# Side-chain replacements in a nanobody against a Listeria ABM domain protein

An arginine on a helix is the most distinctive residue of this site, offering a long stem to pack against and a charged tip that donates hydrogen bonds. It belongs to the target, an ABM domain-containing protein from *Listeria grayi*, and is surrounded by helical surface, a short loop and a strand. Every structure here is a model, and every verdict on binding comes from calculation rather than experiment.

Target sequence: MDAVFGLLTNFHTKPEDQEKLAEILLRAAEALEDYQTCLQYQVILNANDREVVSVLEVWTDKGHHEASLENPATVEAINEARSLILSVERQKEFDFIGGKGI

Starting nanobody: QVQLQESGGGLVQPGGSLRLSCAASGFTGDINTMGWFRQAPGKEREFVAASNFYTGRTNYADSVKGRFTISTDNAKNTVYLQMNSLNSGDTAVYYCAAMLLYTPYPGDRGYYDYWGQGTQVTVSS

Residues are numbered sequentially along each chain, with no antibody numbering scheme. Each mutant is made from, and compared with, the parent sequence, meaning the best design so far.

## Asparagine in place of Pro104

Is asparagine in place of Pro104 bad news for binding? Yes, binding is predicted to weaken. This proline, in the binder's CDR3 loop, rests against the target's Glu70 and Val75, whereas the mutant has no reliable bound model. Asparagine probably sacrifices both a nonpolar contact and the ring's restraint on the loop.

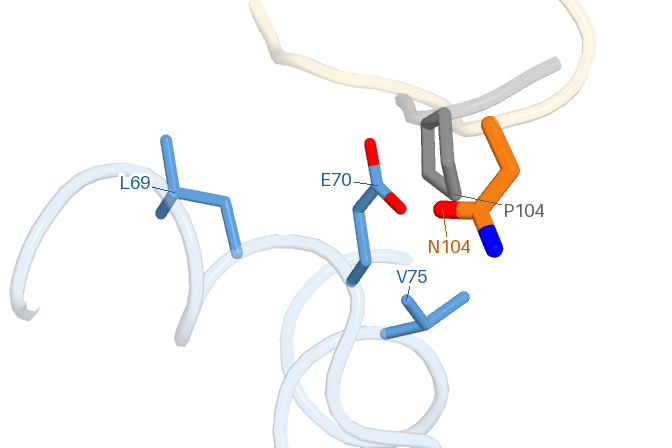
Asparagine (orange) in place of Pro104 (gray), with the target's Leu69, Glu70 and Val75 in blue. Throughout, dashed lines are the polar contacts of just the one model drawn; a bond that most other predictions lack is treated as absent in the text.

## Phenylalanine in place of Tyr102, glutamate in place of Tyr111

Is this double CDR3 mutant worth synthesizing for tighter binding? No, it is predicted to bind far worse. In the parent, Tyr102 lies against the target's Leu69 and makes a backbone hydrogen bond to Arg82, while Tyr111 covers the target's Asn79 and Arg82. The mutant cannot be placed with confidence, and this comparison cannot separate the two replacements.

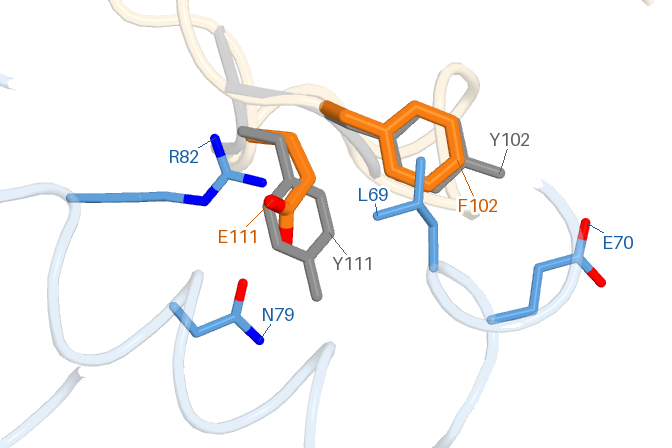
Phenylalanine in place of Tyr102 and glutamate in place of Tyr111, overlaid on the parent's pose near the target's Leu69, Glu70, Asn79 and Arg82.

## Arginine in place of Leu100

Could arginine in place of Leu100 cost the binder some grip? Yes, the predicted grip loosens greatly. This CDR3 leucine only grazes the target's strand at Leu86, Ser87 and Val88, yet the mutant finds no dependable pose. A positive charge may be hard to accommodate beside that largely nonpolar stretch.

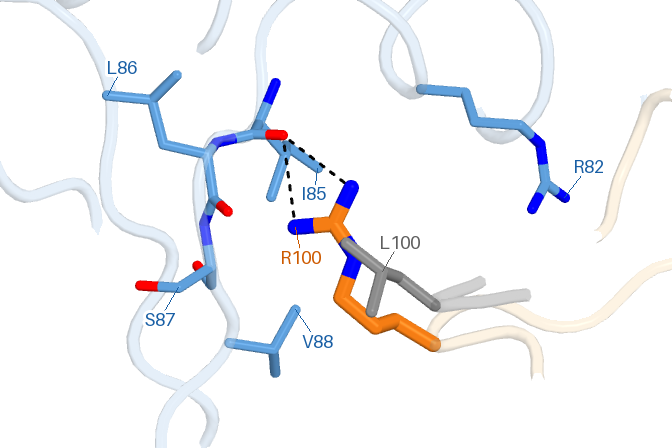
Arginine in place of Leu100, with the target's Arg82 and Ile85 through Val88.

## Glutamate in place of Tyr111

Does this replacement alone leave binding intact? No, it severely impairs predicted binding, and no trustworthy pose emerges. It is therefore enough to explain the earlier double mutant's loss. Glutamate could in principle pair with the target's Arg82, but the broad ring lying against Arg82 and Asn79 seems to matter more than an opposite charge.

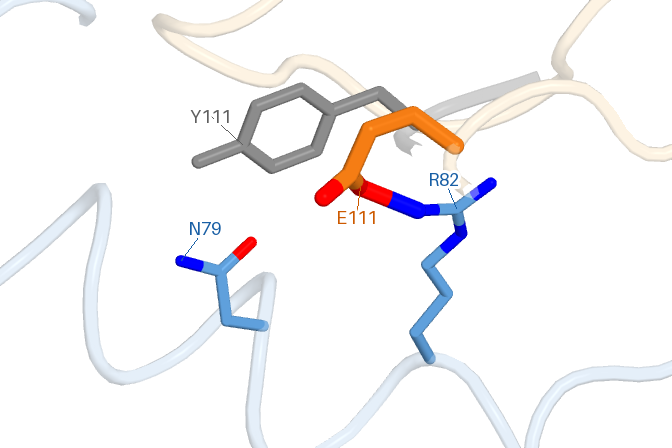
Glutamate in place of Tyr111, with the target's Asn79 and Arg82.

## Serine in place of Thr55, tryptophan in place of Leu100

Do these replacements improve complementarity? No, predicted binding is about unchanged, so the parent sequence stays. In CDR2, serine brushes the target's Glu66 just as threonine does. Tryptophan presses on the target's Leu86, Ser87 and Val88 and hydrogen-bonds to the Leu86 backbone. The binder's Tyr54 also gains packing against His65 and Glu66 and a hydrogen bond to His65. Extra contacts need not bring a net benefit.

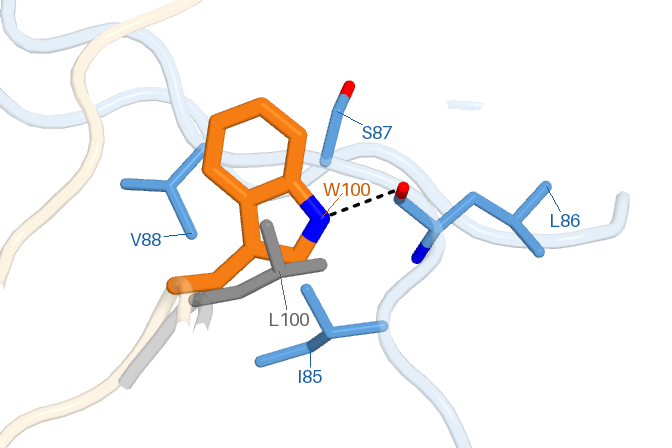
Tryptophan in place of Leu100, with the target's Ile85 through Val88.

## Methionine in place of Leu101

Is methionine in place of Leu101 bad news? Yes, binding is expected to suffer. This CDR3 leucine nestles among the target's Ile78, Arg82 and Ile85, with its backbone hydrogen-bonded to Arg82. The mutant's placement is uncertain. Methionine is also hydrophobic, but its flexible, unbranched chain may fit less snugly.

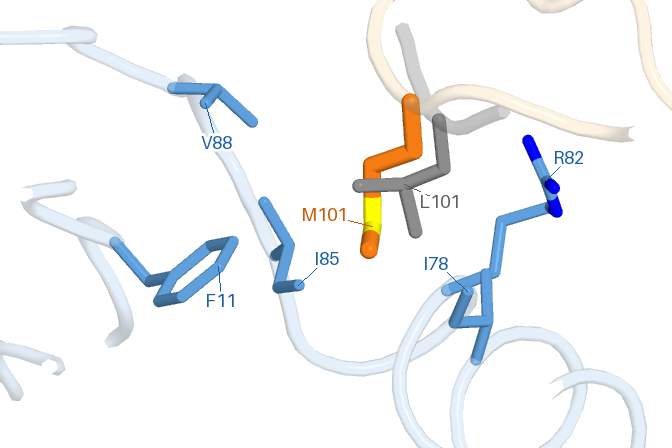
Methionine in place of Leu101, with the target's Phe11, Ile78, Arg82, Ile85 and Val88.

## Tryptophan in place of Tyr114

Is this CDR3 mutant worth making for tighter binding? Yes, it is predicted to bind better and becomes the parent sequence. Tyrosine only skims the target's Leu86, and tryptophan makes no lasting target contact. Elsewhere, the binder's Leu100 gains packing on Ile85, and Tyr54 gains packing and a hydrogen bond with His65. The effect may be indirect, perhaps through support of the loop.

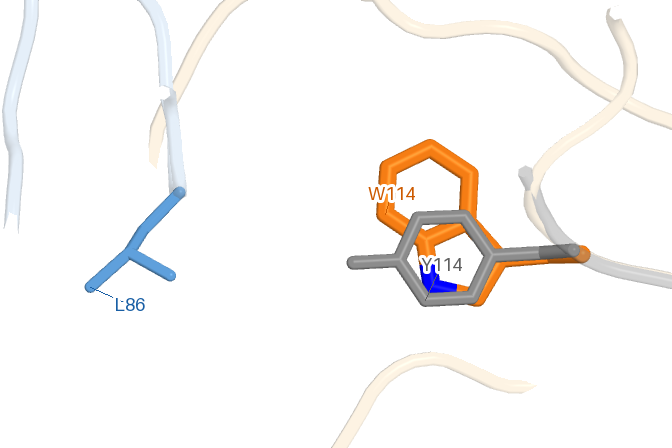
Tryptophan in place of Tyr114, with the target's Leu86.

## Glutamate in place of Tyr111, alongside Trp114

Could this replacement cost the new parent some grip? Yes, the modelled grip loosens sharply. The binder's Tyr111 now packs only against the target's Arg82, but glutamate again leaves no credible pose. That strengthens the inference that the ring's contact with the arginine matters.

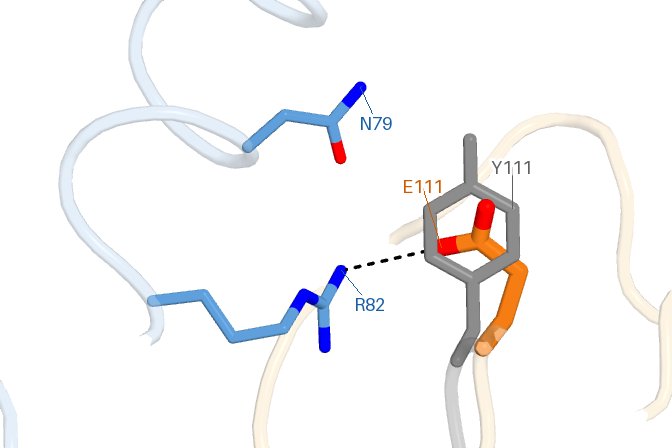
Glutamate in place of Tyr111, with the target's Asn79 and Arg82.

## Valine in place of Leu100

Does valine in place of Leu100 leave binding intact? No, predicted binding declines. Leucine now sits against the target's Ile85, Ser87 and Val88, while valine only just reaches Val88. The binder's Leu101 also loses its backbone hydrogen bond to Arg82. The shorter side chain apparently leaves this stretch less well seated.

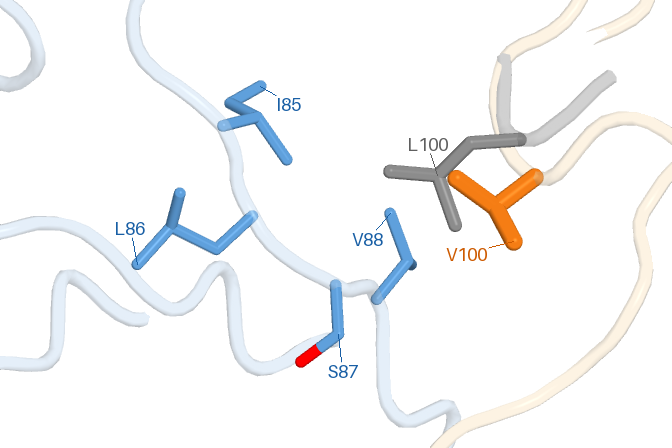
Valine in place of Leu100, with the target's Ile85 through Val88.

## Phenylalanine in place of Tyr102

Does this replacement by itself improve complementarity? Yes, computed binding improves, and the mutant becomes the parent sequence. The ring's contacts shift from the target's Leu69 and Ile78 to Leu69 and Glu70, while the backbone bond to Arg82 survives. Dropping the hydroxyl may spare a polar group an unfavorable burial. Its earlier pairing with Glu111 shows how a partner can mask a useful replacement.

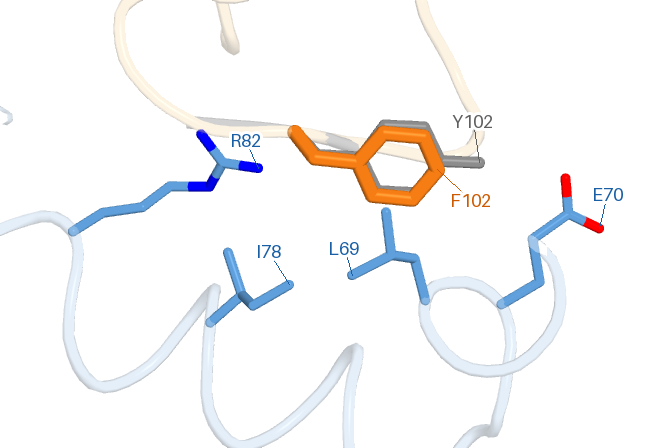
Phenylalanine in place of Tyr102, with the target's Leu69, Glu70, Ile78 and Arg82.

## Leucine in place of Tyr54, proline in place of Leu101

Is this pair bad news for binding? Yes, the predicted loss is large, with no convincing pose. In CDR2, Tyr54 packs against the target's Lys62 and His65 and hydrogen-bonds to His65, which a leucine side chain cannot do. Proline at 101 would shorten the reach toward Ile78 and Ile85 and could distort the backbone that binds Arg82. Either could be responsible.

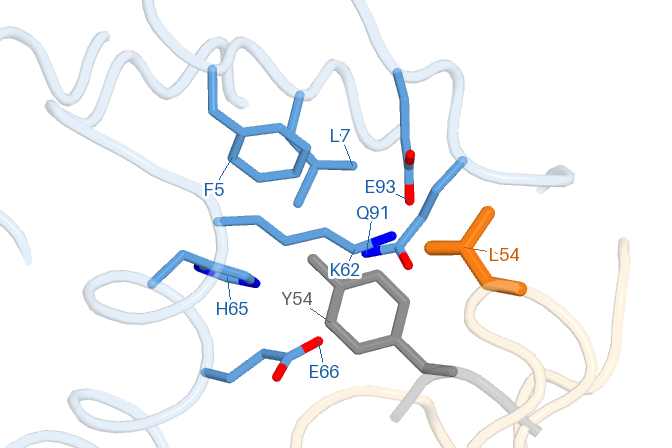
Leucine in place of Tyr54, with target residues including Lys62, His65 and Glu66.

## Lysine in place of Phe102

Is the lysine mutant worth synthesizing? No, it is expected to bind much worse and has no secure pose. Phenylalanine lies against the target's Leu69 and Glu70 and holds Arg82 through its backbone. Lysine might pair with Glu70, but that seemingly cannot make up for losing the ring on this partly hydrophobic patch.

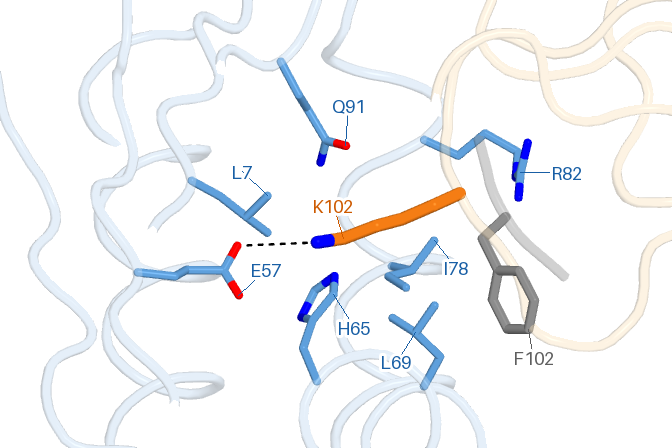
Lysine in place of Phe102, with target residues including His65, Leu69, Ile78 and Arg82.

## Leucine in place of Thr55, aspartate in place of Tyr105

Could these replacements cost some grip? No, the predicted grip tightens, and both enter the parent sequence. Leucine packs against the target's Glu66, as threonine does in the previous parent. Neither residue at CDR3 position 105 touches the target consistently, and the binder's Tyr54 loses contact with Lys62. The contacts do not explain the gain, and neither replacement can be credited alone.

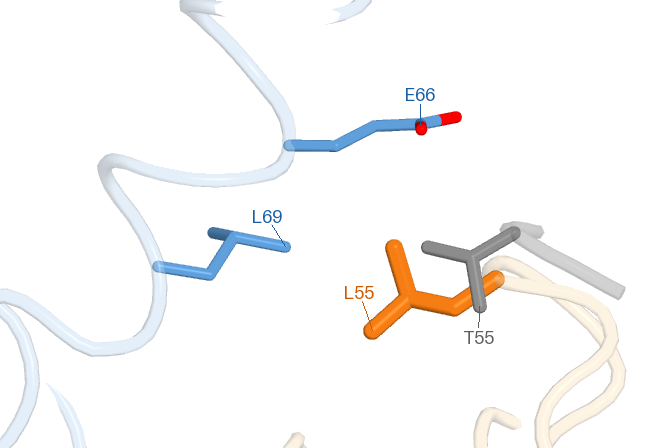
Leucine in place of Thr55, with the target's Glu66 and Leu69.

## Threonine in place of Leu55, isoleucine in place of Leu101

Does this pair leave binding intact? No, predicted binding falls steeply. Threonine still meets the target's Glu66, and isoleucine keeps leucine's contacts with Ile78, Arg82 and Ile85, backbone bond included. However, the binder's Tyr54 loses Leu69, and Phe102 loses Glu70 and Ile78. Isoleucine's branch near the backbone may shift its neighbors, though the return to threonine could also contribute.

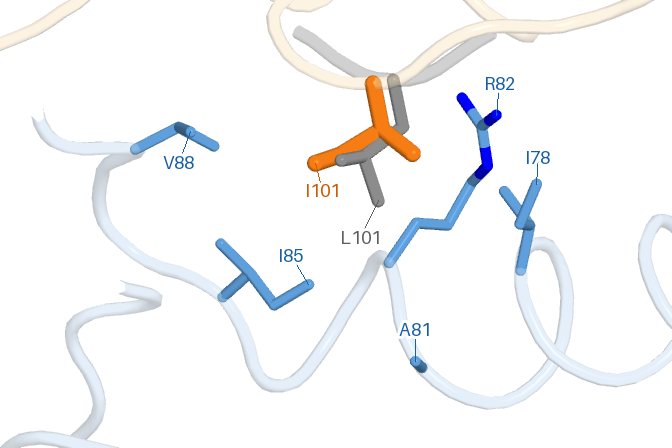
Isoleucine in place of Leu101, with the target's Ile78, Ala81, Arg82, Ile85 and Val88.

## Phenylalanine in place of Leu101

Does phenylalanine in place of Leu101 improve complementarity? No, computed binding worsens greatly, and the pose becomes unreliable. The ring may be too bulky for leucine's niche among the target's Ile78, Arg82 and Ile85. Taken with methionine, this suggests that shape matters here as well as hydrophobicity.

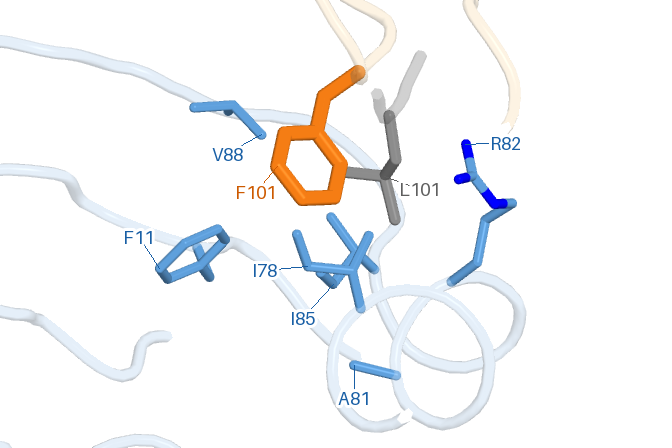
Phenylalanine in place of Leu101, with target residues including Ile78, Arg82 and Ile85.

## Phenylalanine in place of Leu100, glycine in place of Asp105

Are these replacements bad news? Yes, binding is predicted to be far weaker, with no settled pose. Phenylalanine may disturb leucine's fit against the target's Ile85, Ser87 and Val88, although the larger tryptophan is tolerated in an earlier mutant. Asp105 has no persistent target contact, but glycine could slacken CDR3. The cause remains unresolved.

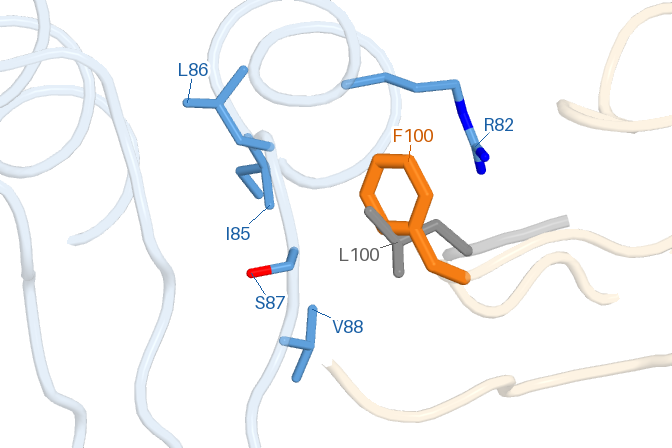
Phenylalanine in place of Leu100, with the target's Arg82 and Ile85 through Val88.

## Glycine in place of Asp30

Is this CDR1 mutant worth synthesizing? No, it is predicted to bind far worse and cannot be positioned reliably. Asp30 pairs backbone to backbone with the target's Val88 and also hydrogen-bonds to the backbone of Arg90. Glycine removes the carboxylate and adds flexibility, which probably undermines this attachment to the strand.

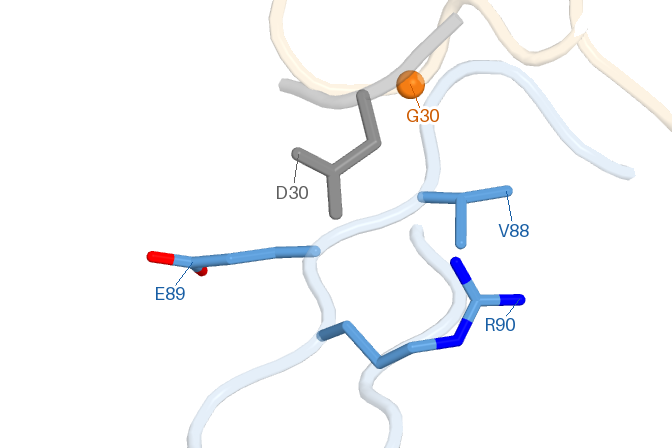
Glycine in place of Asp30, overlaid on the parent's pose beside the target's Val88, Glu89 and Arg90.

## Histidine in place of Tyr54, arginine in place of Leu55

Could these CDR2 replacements cost some grip? Yes, the modelled grip loosens. Tyrosine hydrogen-bonds to the target's His65 and lies against His65, Leu69 and Arg90, whereas histidine only grazes Gln91. Arginine retains the Glu66 contact and adds a salt bridge to Glu70. The binder's Asp30 trades its bond to the Arg90 backbone for a salt bridge with that residue. The new charge pairs seemingly fail to offset the lost contacts, though neither replacement is tested alone.

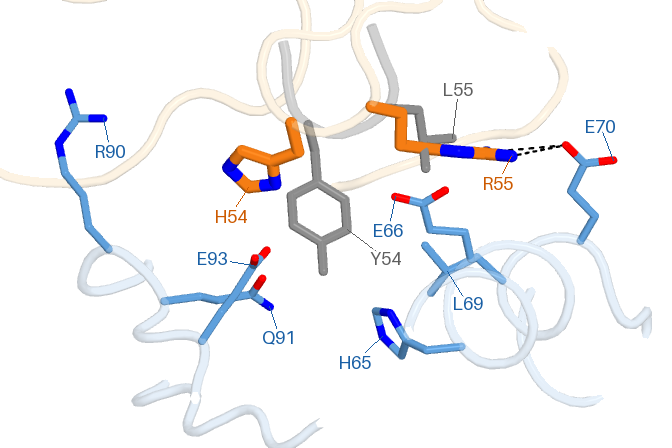
Histidine in place of Tyr54 and arginine in place of Leu55, with target residues including His65, Glu66, Leu69, Glu70 and Arg90.

## The resulting design and what the target wants

The best design carries leucine in place of Thr55, phenylalanine in place of Tyr102, aspartate in place of Tyr105 and tryptophan in place of Tyr114. It is predicted to bind far better than the starting nanobody, with moderate confidence in the modelled interface.

Final nanobody: QVQLQESGGGLVQPGGSLRLSCAASGFTGDINTMGWFRQAPGKEREFVAASNFYLGRTNYADSVKGRFTISTDNAKNTVYLQMNSLNSGDTAVYYCAAMLLFTPDPGDRGYYDWWGQGTQVTVSS

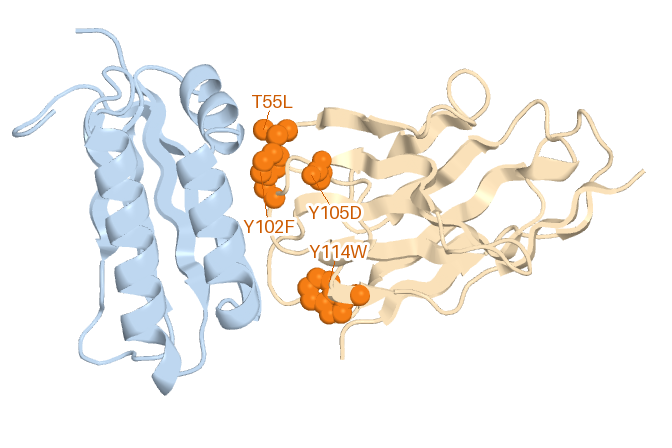
The final complex, with the target pale blue, the binder pale orange and side chains that differ from the start as orange spheres.

The predictions favor a CDR3 fitted around the target's Arg82, with backbone hydrogen bonds from binder positions 101 and 102 and a tyrosine at 111 lying against it. They favor leucine at 101 between the target's Ile78 and Ile85, phenylalanine at 102 against Leu69, Glu70 and Ile78, and proline at 104 against Val75. Leucine suits position 100 beside the strand, and tryptophan at 114 appears to help indirectly.

Outside CDR3, the models favor aspartate at 30 on the target's strand and tyrosine at 54 against His65. The binder's Leu55 covers Glu66, though its benefit is seen only together with Asp105. Its Arg57 forms a salt bridge with Glu70 that no replacement tests.

The predictions argue against arginine or valine at 100, methionine or phenylalanine at 101, lysine at 102, asparagine at 104, glutamate at 111 and glycine at 30. Above all, they discourage trading a well-fitted ring or leucine for a charge merely because an opposite charge lies nearby.